Interviewer: The target is the HTH lysR-type domain-containing protein from Tetragenococcus, and its sequence is: MKIQDLIYFKHLVDSTSFTKTAETFFVSQPSISLTLKRLEEEFNVQLITRDRTSRNFQLRPEGEILYKNAGKIIDLLTATKQEMDNLETQTVQLGFLPTIGGFYLPKMLPAMSKLTPIYT

The binder is a nanobody, numbered straight along the chain, and it starts as: QVQLVESGGGLVQAGGSLKVSCAASGRTSSFAIEAWFRQAPGKEREFVSGIGRDGYTAYADSVKGRFTISRDNTKNTVSLQMDSLKPEDTAVYYCAATRFIFGNGTEPESYSYWGQGTQVTVSS

This is the structural model for those sequences.
Amino acid sequence: MKIQDLIYFKHLVDSTSFTKTAETFFVSQPSISLTLKRLEEEFNVQLITRDRTSRNFQLRPEGEILYKNAGKIIDLLTATKQEMDNLETQTVQLGFLPTIGGFYLPKMLPAMSKLTPIYT
Amino acid sequence: QVQLVESGGGLVQAGGSLKVSCAASGRTSSFAIEAWFRQAPGKEREFVSGIGRDGYTAYADSVKGRFTISRDNTKNTVSLQMDSLKPEDTAVYYCAATRFIFGNGTEPESYSYWGQGTQVTVSS
């Protein structure tokens, strides 16, 4: 199971379309179908039920659980990435406006001397 | 630390061809998508072409049939062959990549890594 598989699954549920999901993420439709198979094998459950007449599918209870928790995982990953990006932006903004030869941060203690990629 | 560096930009006459390349360094084997965007003066950055891990390629409607994206995994490069160039193709071309794609691959916000850009100018 890969993190990307959860992202594909969430979108598959939101869109109810294997084709639209594949197009959205620049992958083939068989890759999305394999994602669903991998997730069902990982948890040893069926996540969806397919309507043969309308080609629609419905989320089974197990699929509802996965959908809800996948959403939380994705939100946390997105927030983590934003926190990391904010540190990089904050460092650039505080340290090096193009014309600043000095840093005026004595007044901004903790947020302060982020003049370089601090996490290397 | 991932770095993306574009090359191959320049001046070309309408109807001509140009190839831009993006060299990636660092941990590059885990990219889900690599893409080209472009930005003309006074306009928003727009999707040009993308390539997924399984080799799926996507193109903006305005470039379909004229541009070809390709990837060389041994050199960690992604290239965009641009044929039948038009003055409206004039822009700074940006290489982008991401390890995880949370949203639509045509949106700049979906990408974590960006190059500095290379200028392509198509004269009439």

Every structure and every binding outcome discussed here is computed by a model, not measured at the bench.

Would F100V with G105Y leave the binder binding the target any differently from the parent sequence, meaning the best design so far?

Designer: Yes, far more weakly, by prediction, so the parent sequence stays. In the parent, binder F100 rests against the target's I3, and binder G105 pairs backbone to backbone with the target's T24. The double variant yields no pose reliable enough to read, so its contacts are unknown. One mutation shrinks a side chain and the other adds a large ring where there was none. Either could be the cause, and the pair can't say which.

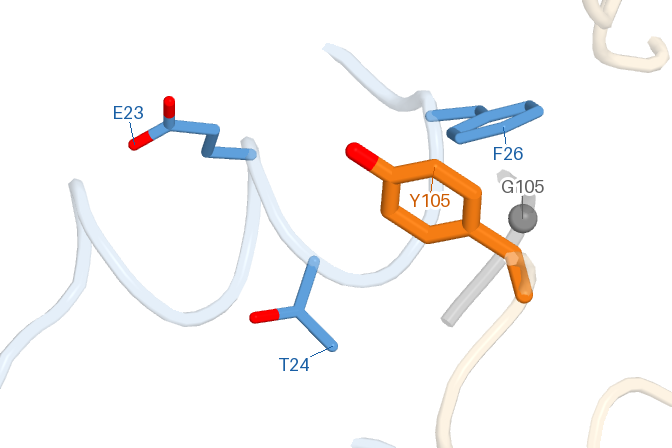
Close-up of G105Y, with the old side chain gray, the new one orange and the target's E23, T24 and F26 blue. Only one of the repeated predictions is pictured each time, with dashes for its possible hydrogen bonds; the text counts only contacts that most of the models share.

Interviewer: Next, G50Q with F102L. Does this pair compromise recognition of the target?

Designer: Yes, recognition is predicted to be badly compromised, and the parent sequence is kept. Binder F102 sits among the target's I7, I74 and L77, a greasy patch, while G50 only grazes the target's F26. Again the model gives no trustworthy pose. Leucine is still hydrophobic but lacks the aromatic ring, and glutamine brings polar bulk close to F26. Both are plausible culprits, and this round doesn't separate them.

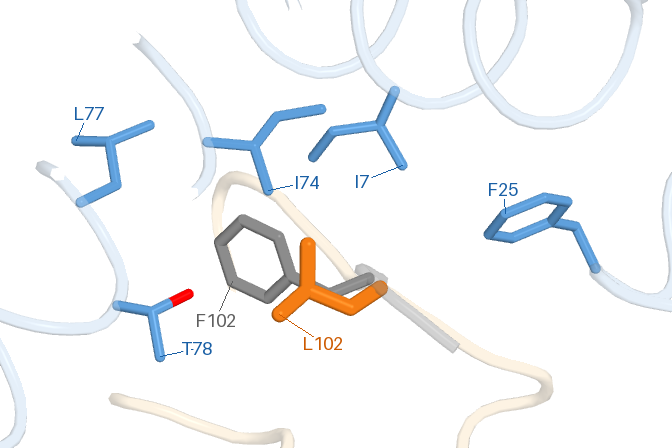
Close-up of F102L, with the target's I7, F25, I74, L77 and T78 drawn around it.

Interviewer: Say what I101A with T106W does to the interaction with the target.

Designer: It is predicted to tighten the interaction, so both mutations go into a new parent sequence. Binder A101 keeps what I101 had: a hydrogen bond from its own backbone to the target's Q4, and contact with the target's F25. Binder T106 touched the target's F26. W106 does too, and its side chain adds a hydrogen bond to the backbone of the target's E23. That extra contact may help, but the binder also shifts its pose, and the two mutations came together, so neither earns the credit alone.

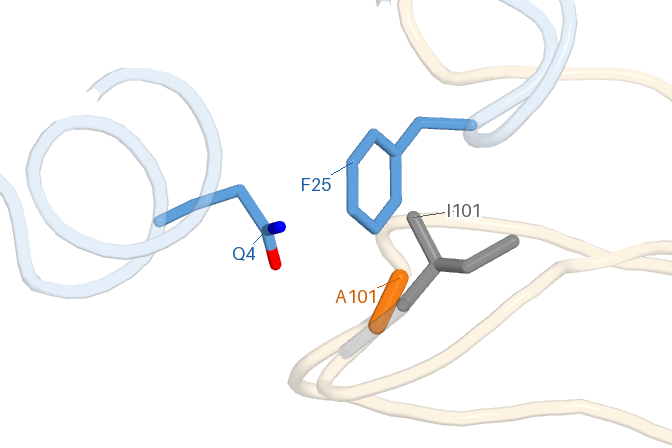
Close-up of I101A, with the target's Q4 and F25 drawn.

Interviewer: True or false: the variant with R53Y and G105M would outperform the parent sequence in binding the target.

Designer: False, the two are predicted to tie, roughly, and the parent sequence stays. Binder R53 sits near the target's K2, two positive charges together. Y53 removes that clash and touches the target's V27 instead. M105 keeps the backbone pairing with T24 and reaches T24, F25 and F26 with its side chain. But the pose moves, and binder I33 loses the target's F25 while binder F100 loses I3. Perhaps the gains and losses cancel.

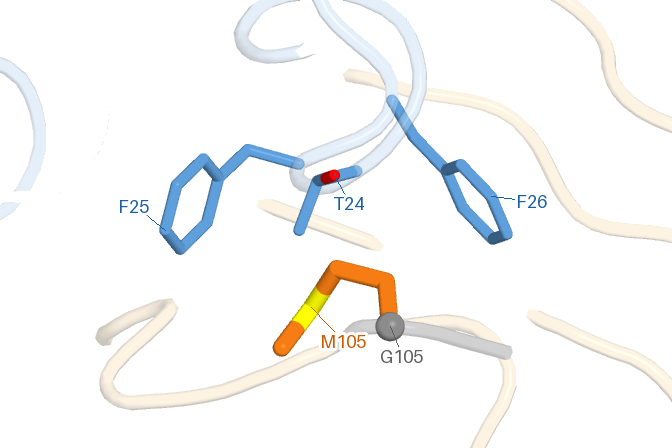
Close-up of G105M, with the target's T24, F25 and F26 drawn.

Interviewer: Would R99Y with W106T leave the binder binding the target any differently from the parent sequence?

Designer: Yes, more strongly, the model predicts, and the pair is carried forward. This is a surprise if you read only position 106: T106 restores the starting residue, still touching the target's F26 but giving up the hydrogen bond to E23's backbone. Position 99 has only a marginal contact with the target's Q4, before and after. Elsewhere, binder A32 reaches Q4, binder G52 pairs through its backbone with F26, and binder R53 forms a salt bridge with the target's D5. The contacts at the two mutated positions don't explain the gain.

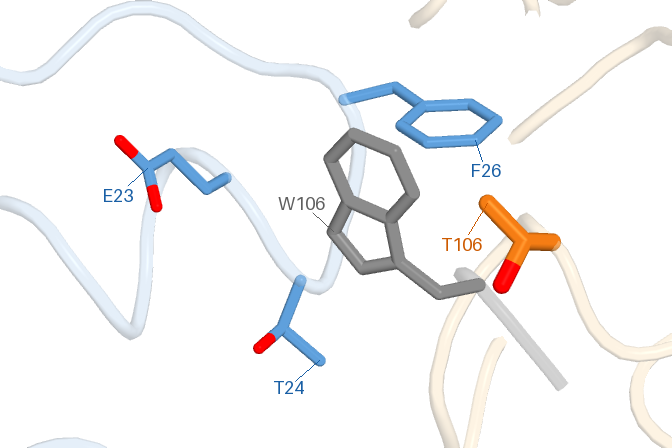
Close-up of W106T, with the target's E23, T24 and F26 drawn.

Interviewer: Does F100I compromise recognition of the target?

Designer: No, recognition is predicted to improve, and I100 joins the parent sequence. This mutation stands alone, so the gain belongs to it. I100 still rests against the target's I3, as F100 did. An aliphatic side chain may simply suit an aliphatic neighbor better than a ring does. The contacts alone wouldn't have forecast this, since A32 and R53 lose their touch on Q4, and G52 loses its backbone pairing with F26.

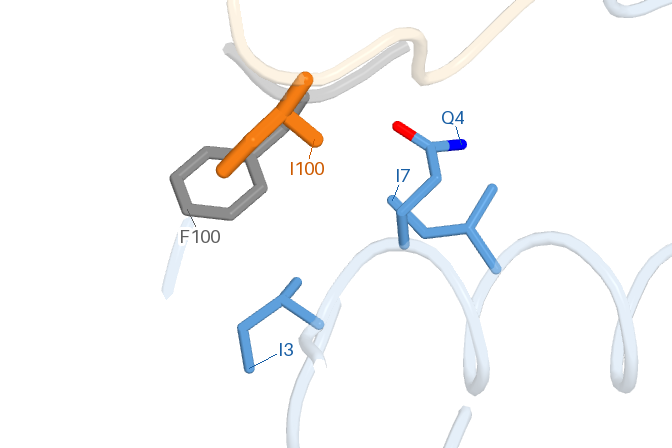
Close-up of F100I, with the target's I3, Q4 and I7 drawn.

Interviewer: Say what A101K with F102T does to the interaction with the target.

Designer: It is expected to loosen the interaction severely, so the parent sequence is unchanged. Binder A101 lies against the target's F25, and binder F102 against I7 and I74. The variant has no dependable pose to inspect. Lysine puts a long, charged chain by an aromatic ring, and threonine puts a small, partly polar one on a hydrophobic patch. Both look unfavorable, though their shares can't be told apart.

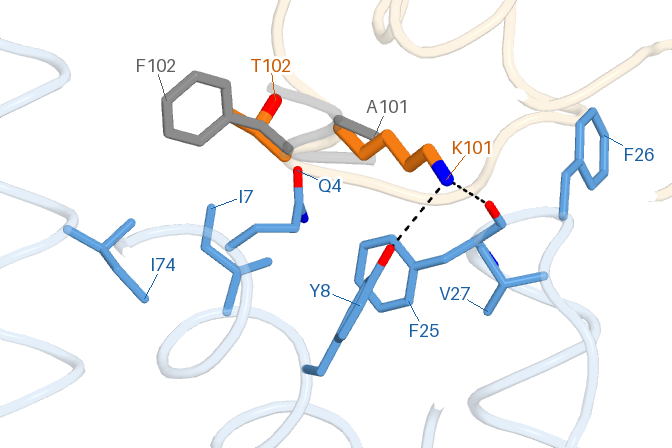
Close-up of A101K and F102T, with the target's Q4, I7, Y8, F25, F26, V27 and I74 drawn.

Interviewer: True or false: the variant with G52D and Y56A would outperform the parent sequence in binding the target.

Designer: False, it is predicted to underperform by a wide margin, and it is dropped. Binder Y56 covers the target's F26 and V27, and binder G52 lightly brushes F26. No confident structure emerges for the variant. Alanine removes the aromatic surface that Y56 offered, and aspartate sets a charge near a hydrophobic ring. Either might be enough, but the round tests them only together.

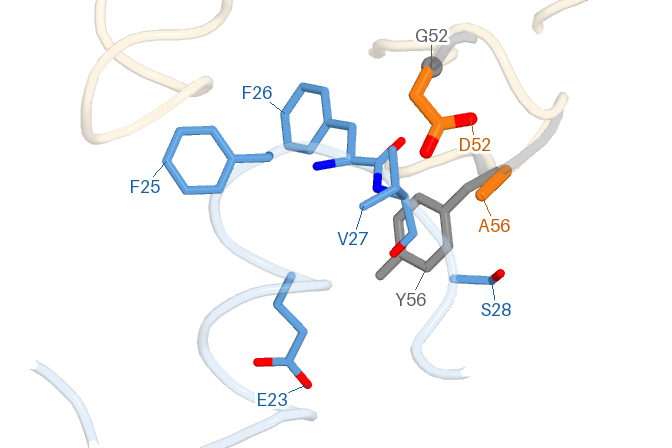
Close-up of Y56A and G52D, with the variant laid onto the earlier design's pose and the target's E23, F25, F26, V27 and S28 drawn.

Interviewer: Would Y99F leave the binder binding the target any differently from the parent sequence?

Designer: No, essentially no differently, according to the model, so Y99 stays. The position has the same faint contact with the target's Q4 either way. The only difference between the two residues is a hydroxyl group, and it seems dispensable here. Binder F102 does pick up a contact with the target's L77, with no predicted benefit.

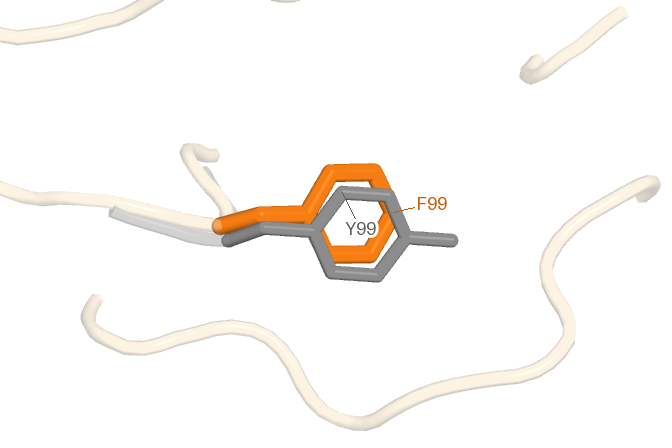
Close-up of Y99F, where no target residue is near enough to be drawn.

Interviewer: Does A101L compromise recognition of the target?

Designer: Yes, recognition is predicted to be plainly compromised, and A101 is retained. Yet the listed contacts don't change: L101 still makes the backbone hydrogen bond to the target's Q4 and still touches F25. So the contacts don't account for the loss. The likeliest guess is size, with leucine's extra bulk fitting poorly.

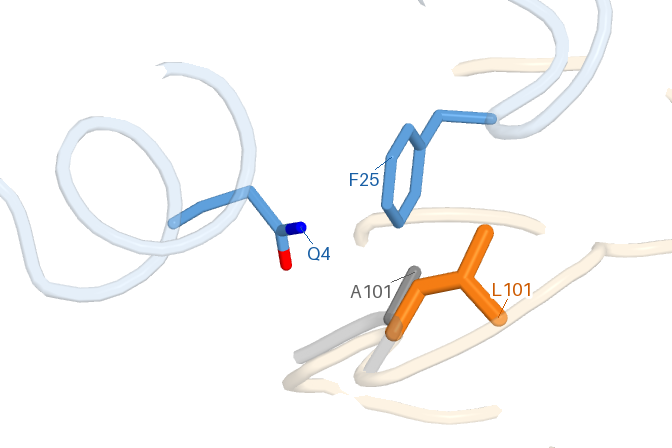
Close-up of A101L, with the target's Q4 and F25 drawn.

Interviewer: Say what A101F does to the interaction with the target.

Designer: It loosens the interaction greatly, by prediction, and the parent sequence stands. F101 keeps both the Q4 hydrogen bond and the F25 contact, but the pose shifts. Binder N104 and G105 lose their contacts with the target's T24, and binder T106 comes away from F26. New contacts from A32 to Q4 and from D54 to S31 don't make up for it. A still larger side chain probably pushes the neighboring loop out of place.

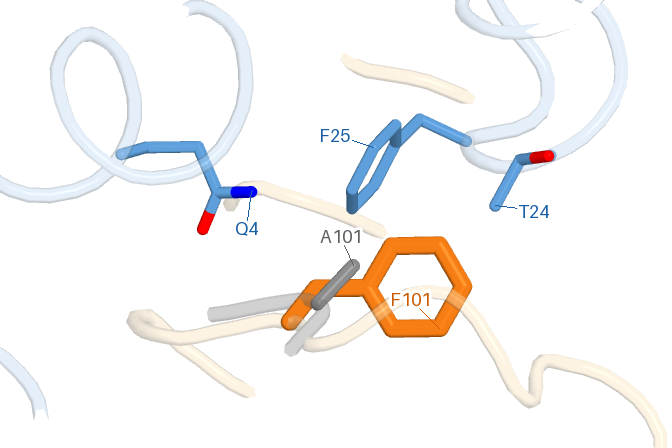
Close-up of A101F, with the target's Q4, T24 and F25 drawn.

Interviewer: True or false: the variant with I33P and D54R would outperform the parent sequence in binding the target.

Designer: False, it is predicted to underperform heavily, so it is not adopted. Binder D54 hydrogen-bonds to the target's S28 and S31 and touches V27. R54 keeps only a glancing contact with S31. P33 holds on to F26 but loses F25, and with the pose shifted, I100 leaves I3. Swapping a short acid for a long base probably costs those hydrogen bonds, but I33P may share the blame.

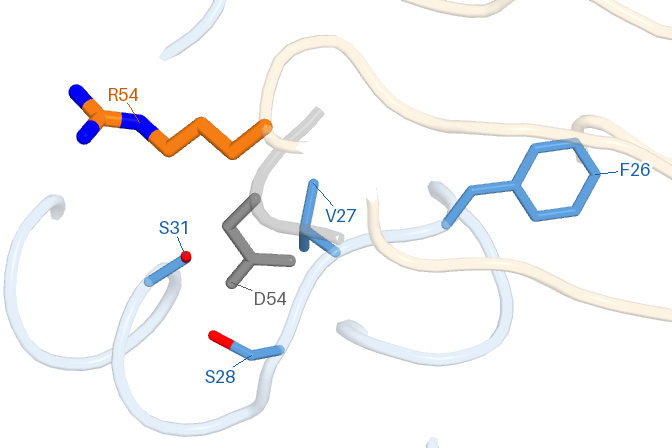
Close-up of D54R, with the target's F26, V27, S28 and S31 drawn.

Interviewer: Would Y99H leave the binder binding the target any differently from the parent sequence?

Designer: No, the model expects about the same binding, and the parent sequence is kept. The pose moves somewhat, but H99 grazes the target's Q4 just as Y99 does. A side chain with so little contact probably has little to lose.

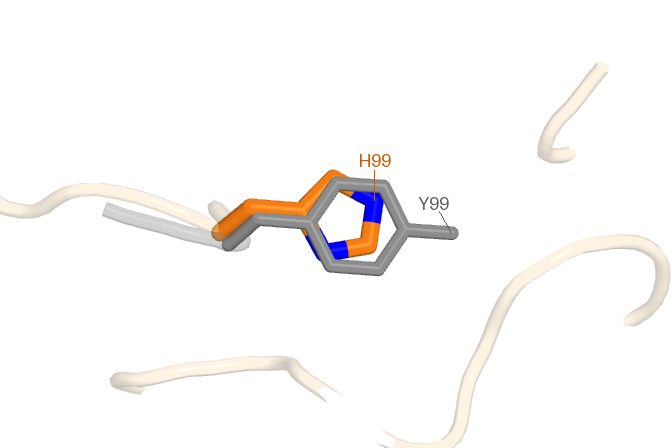
Close-up of Y99H, with the old binder laid onto the new pose and no target residue near enough to be drawn.

Interviewer: Does I51A with N104S compromise recognition of the target?

Designer: No, recognition is predicted to be essentially unaffected, and neither mutation is carried forward. Binder residue 51 only skims the target's F26, as isoleucine or as alanine. S104 is smaller than N104 and has a weaker hold on the target's T24. Trimming both together carries no visible predicted cost.

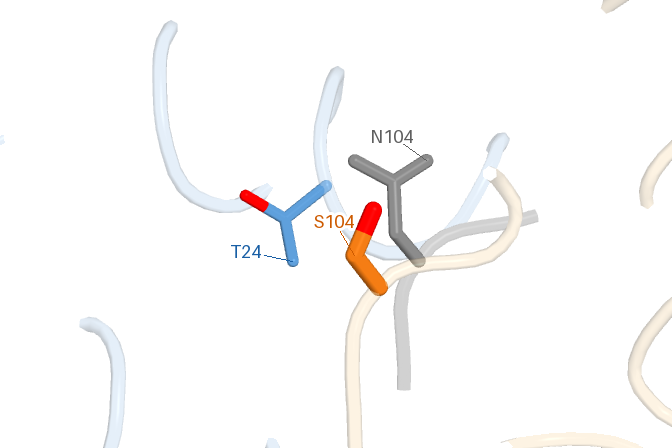
Close-up of N104S, with the target's T24 drawn.

Interviewer: Say what G105I does to the interaction with the target.

Designer: It is predicted to loosen the interaction drastically, and G105 stays. I105 gains contact with the target's F25 and F26 but loses the backbone pairing with T24. Binder D54 also loses V27, and N104 loses T24. The lost pairing is a likely reason, since M105, which kept it, roughly tied in its own round.

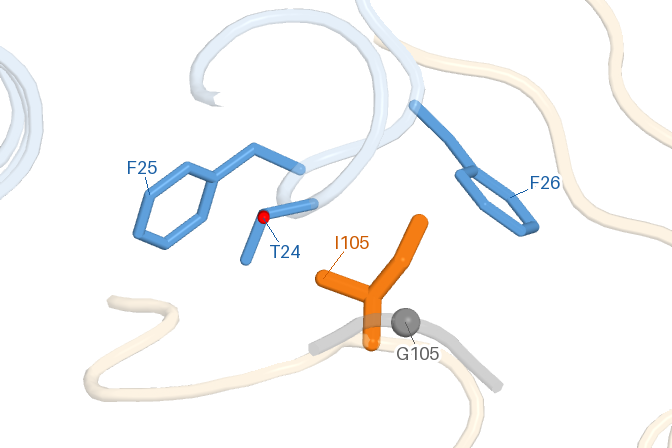
Close-up of G105I, with the target's T24, F25 and F26 drawn.

Interviewer: Where does that leave the design?

Designer: The best design is the one that gained F100I. It differs from the start by R99Y, F100I and I101A, and is predicted to bind far better than the start. Its sequence is: QVQLVESGGGLVQAGGSLKVSCAASGRTSSFAIEAWFRQAPGKEREFVSGIGRDGYTAYADSVKGRFTISRDNTKNTVSLQMDSLKPEDTAVYYCAATYIAFGNGTEPESYSYWGQGTQVTVSS

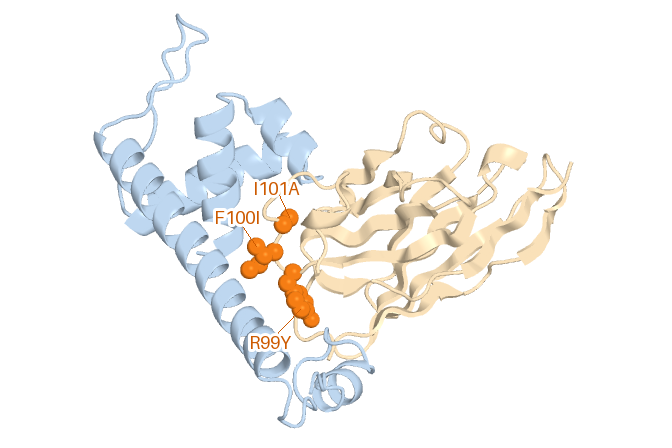
The whole final complex, with the target pale blue, the binder pale orange and the side chains that differ from the start as orange spheres.

Interviewer: So what does this target want from a binder?

Designer: The predictions favor a mostly hydrophobic surface around the target's F25 and F26, anchored by a few hydrogen bonds. Position 100 favors isoleucine against I3. Position 101 favors a small residue: leucine and phenylalanine each hurt on their own, even with the Q4 hydrogen bond intact.

Position 105 favors glycine, or at least a residue that keeps the backbone pairing with T24. Isoleucine fails there alone, while methionine is tolerated beside R53Y.

Other lessons are less certain, because the mutations came in pairs. Keep an aromatic residue at 102 for the I7 and I74 patch, an aromatic at 56 for F26 and V27, a hydrophobic one at 33, and the acid at 54 for S28 and S31. Avoid placing charge or polar bulk against the phenylalanines.

Position 99 is forgiving: tyrosine, phenylalanine and histidine come out alike. Positions 51 and 104 tolerate trimming. At 106, threonine serves in the best design, so tryptophan's extra hydrogen bond isn't essential. R53 still sits near the target's K2, and that question stays open, as do F47 and A58, which touch F26 but were never varied.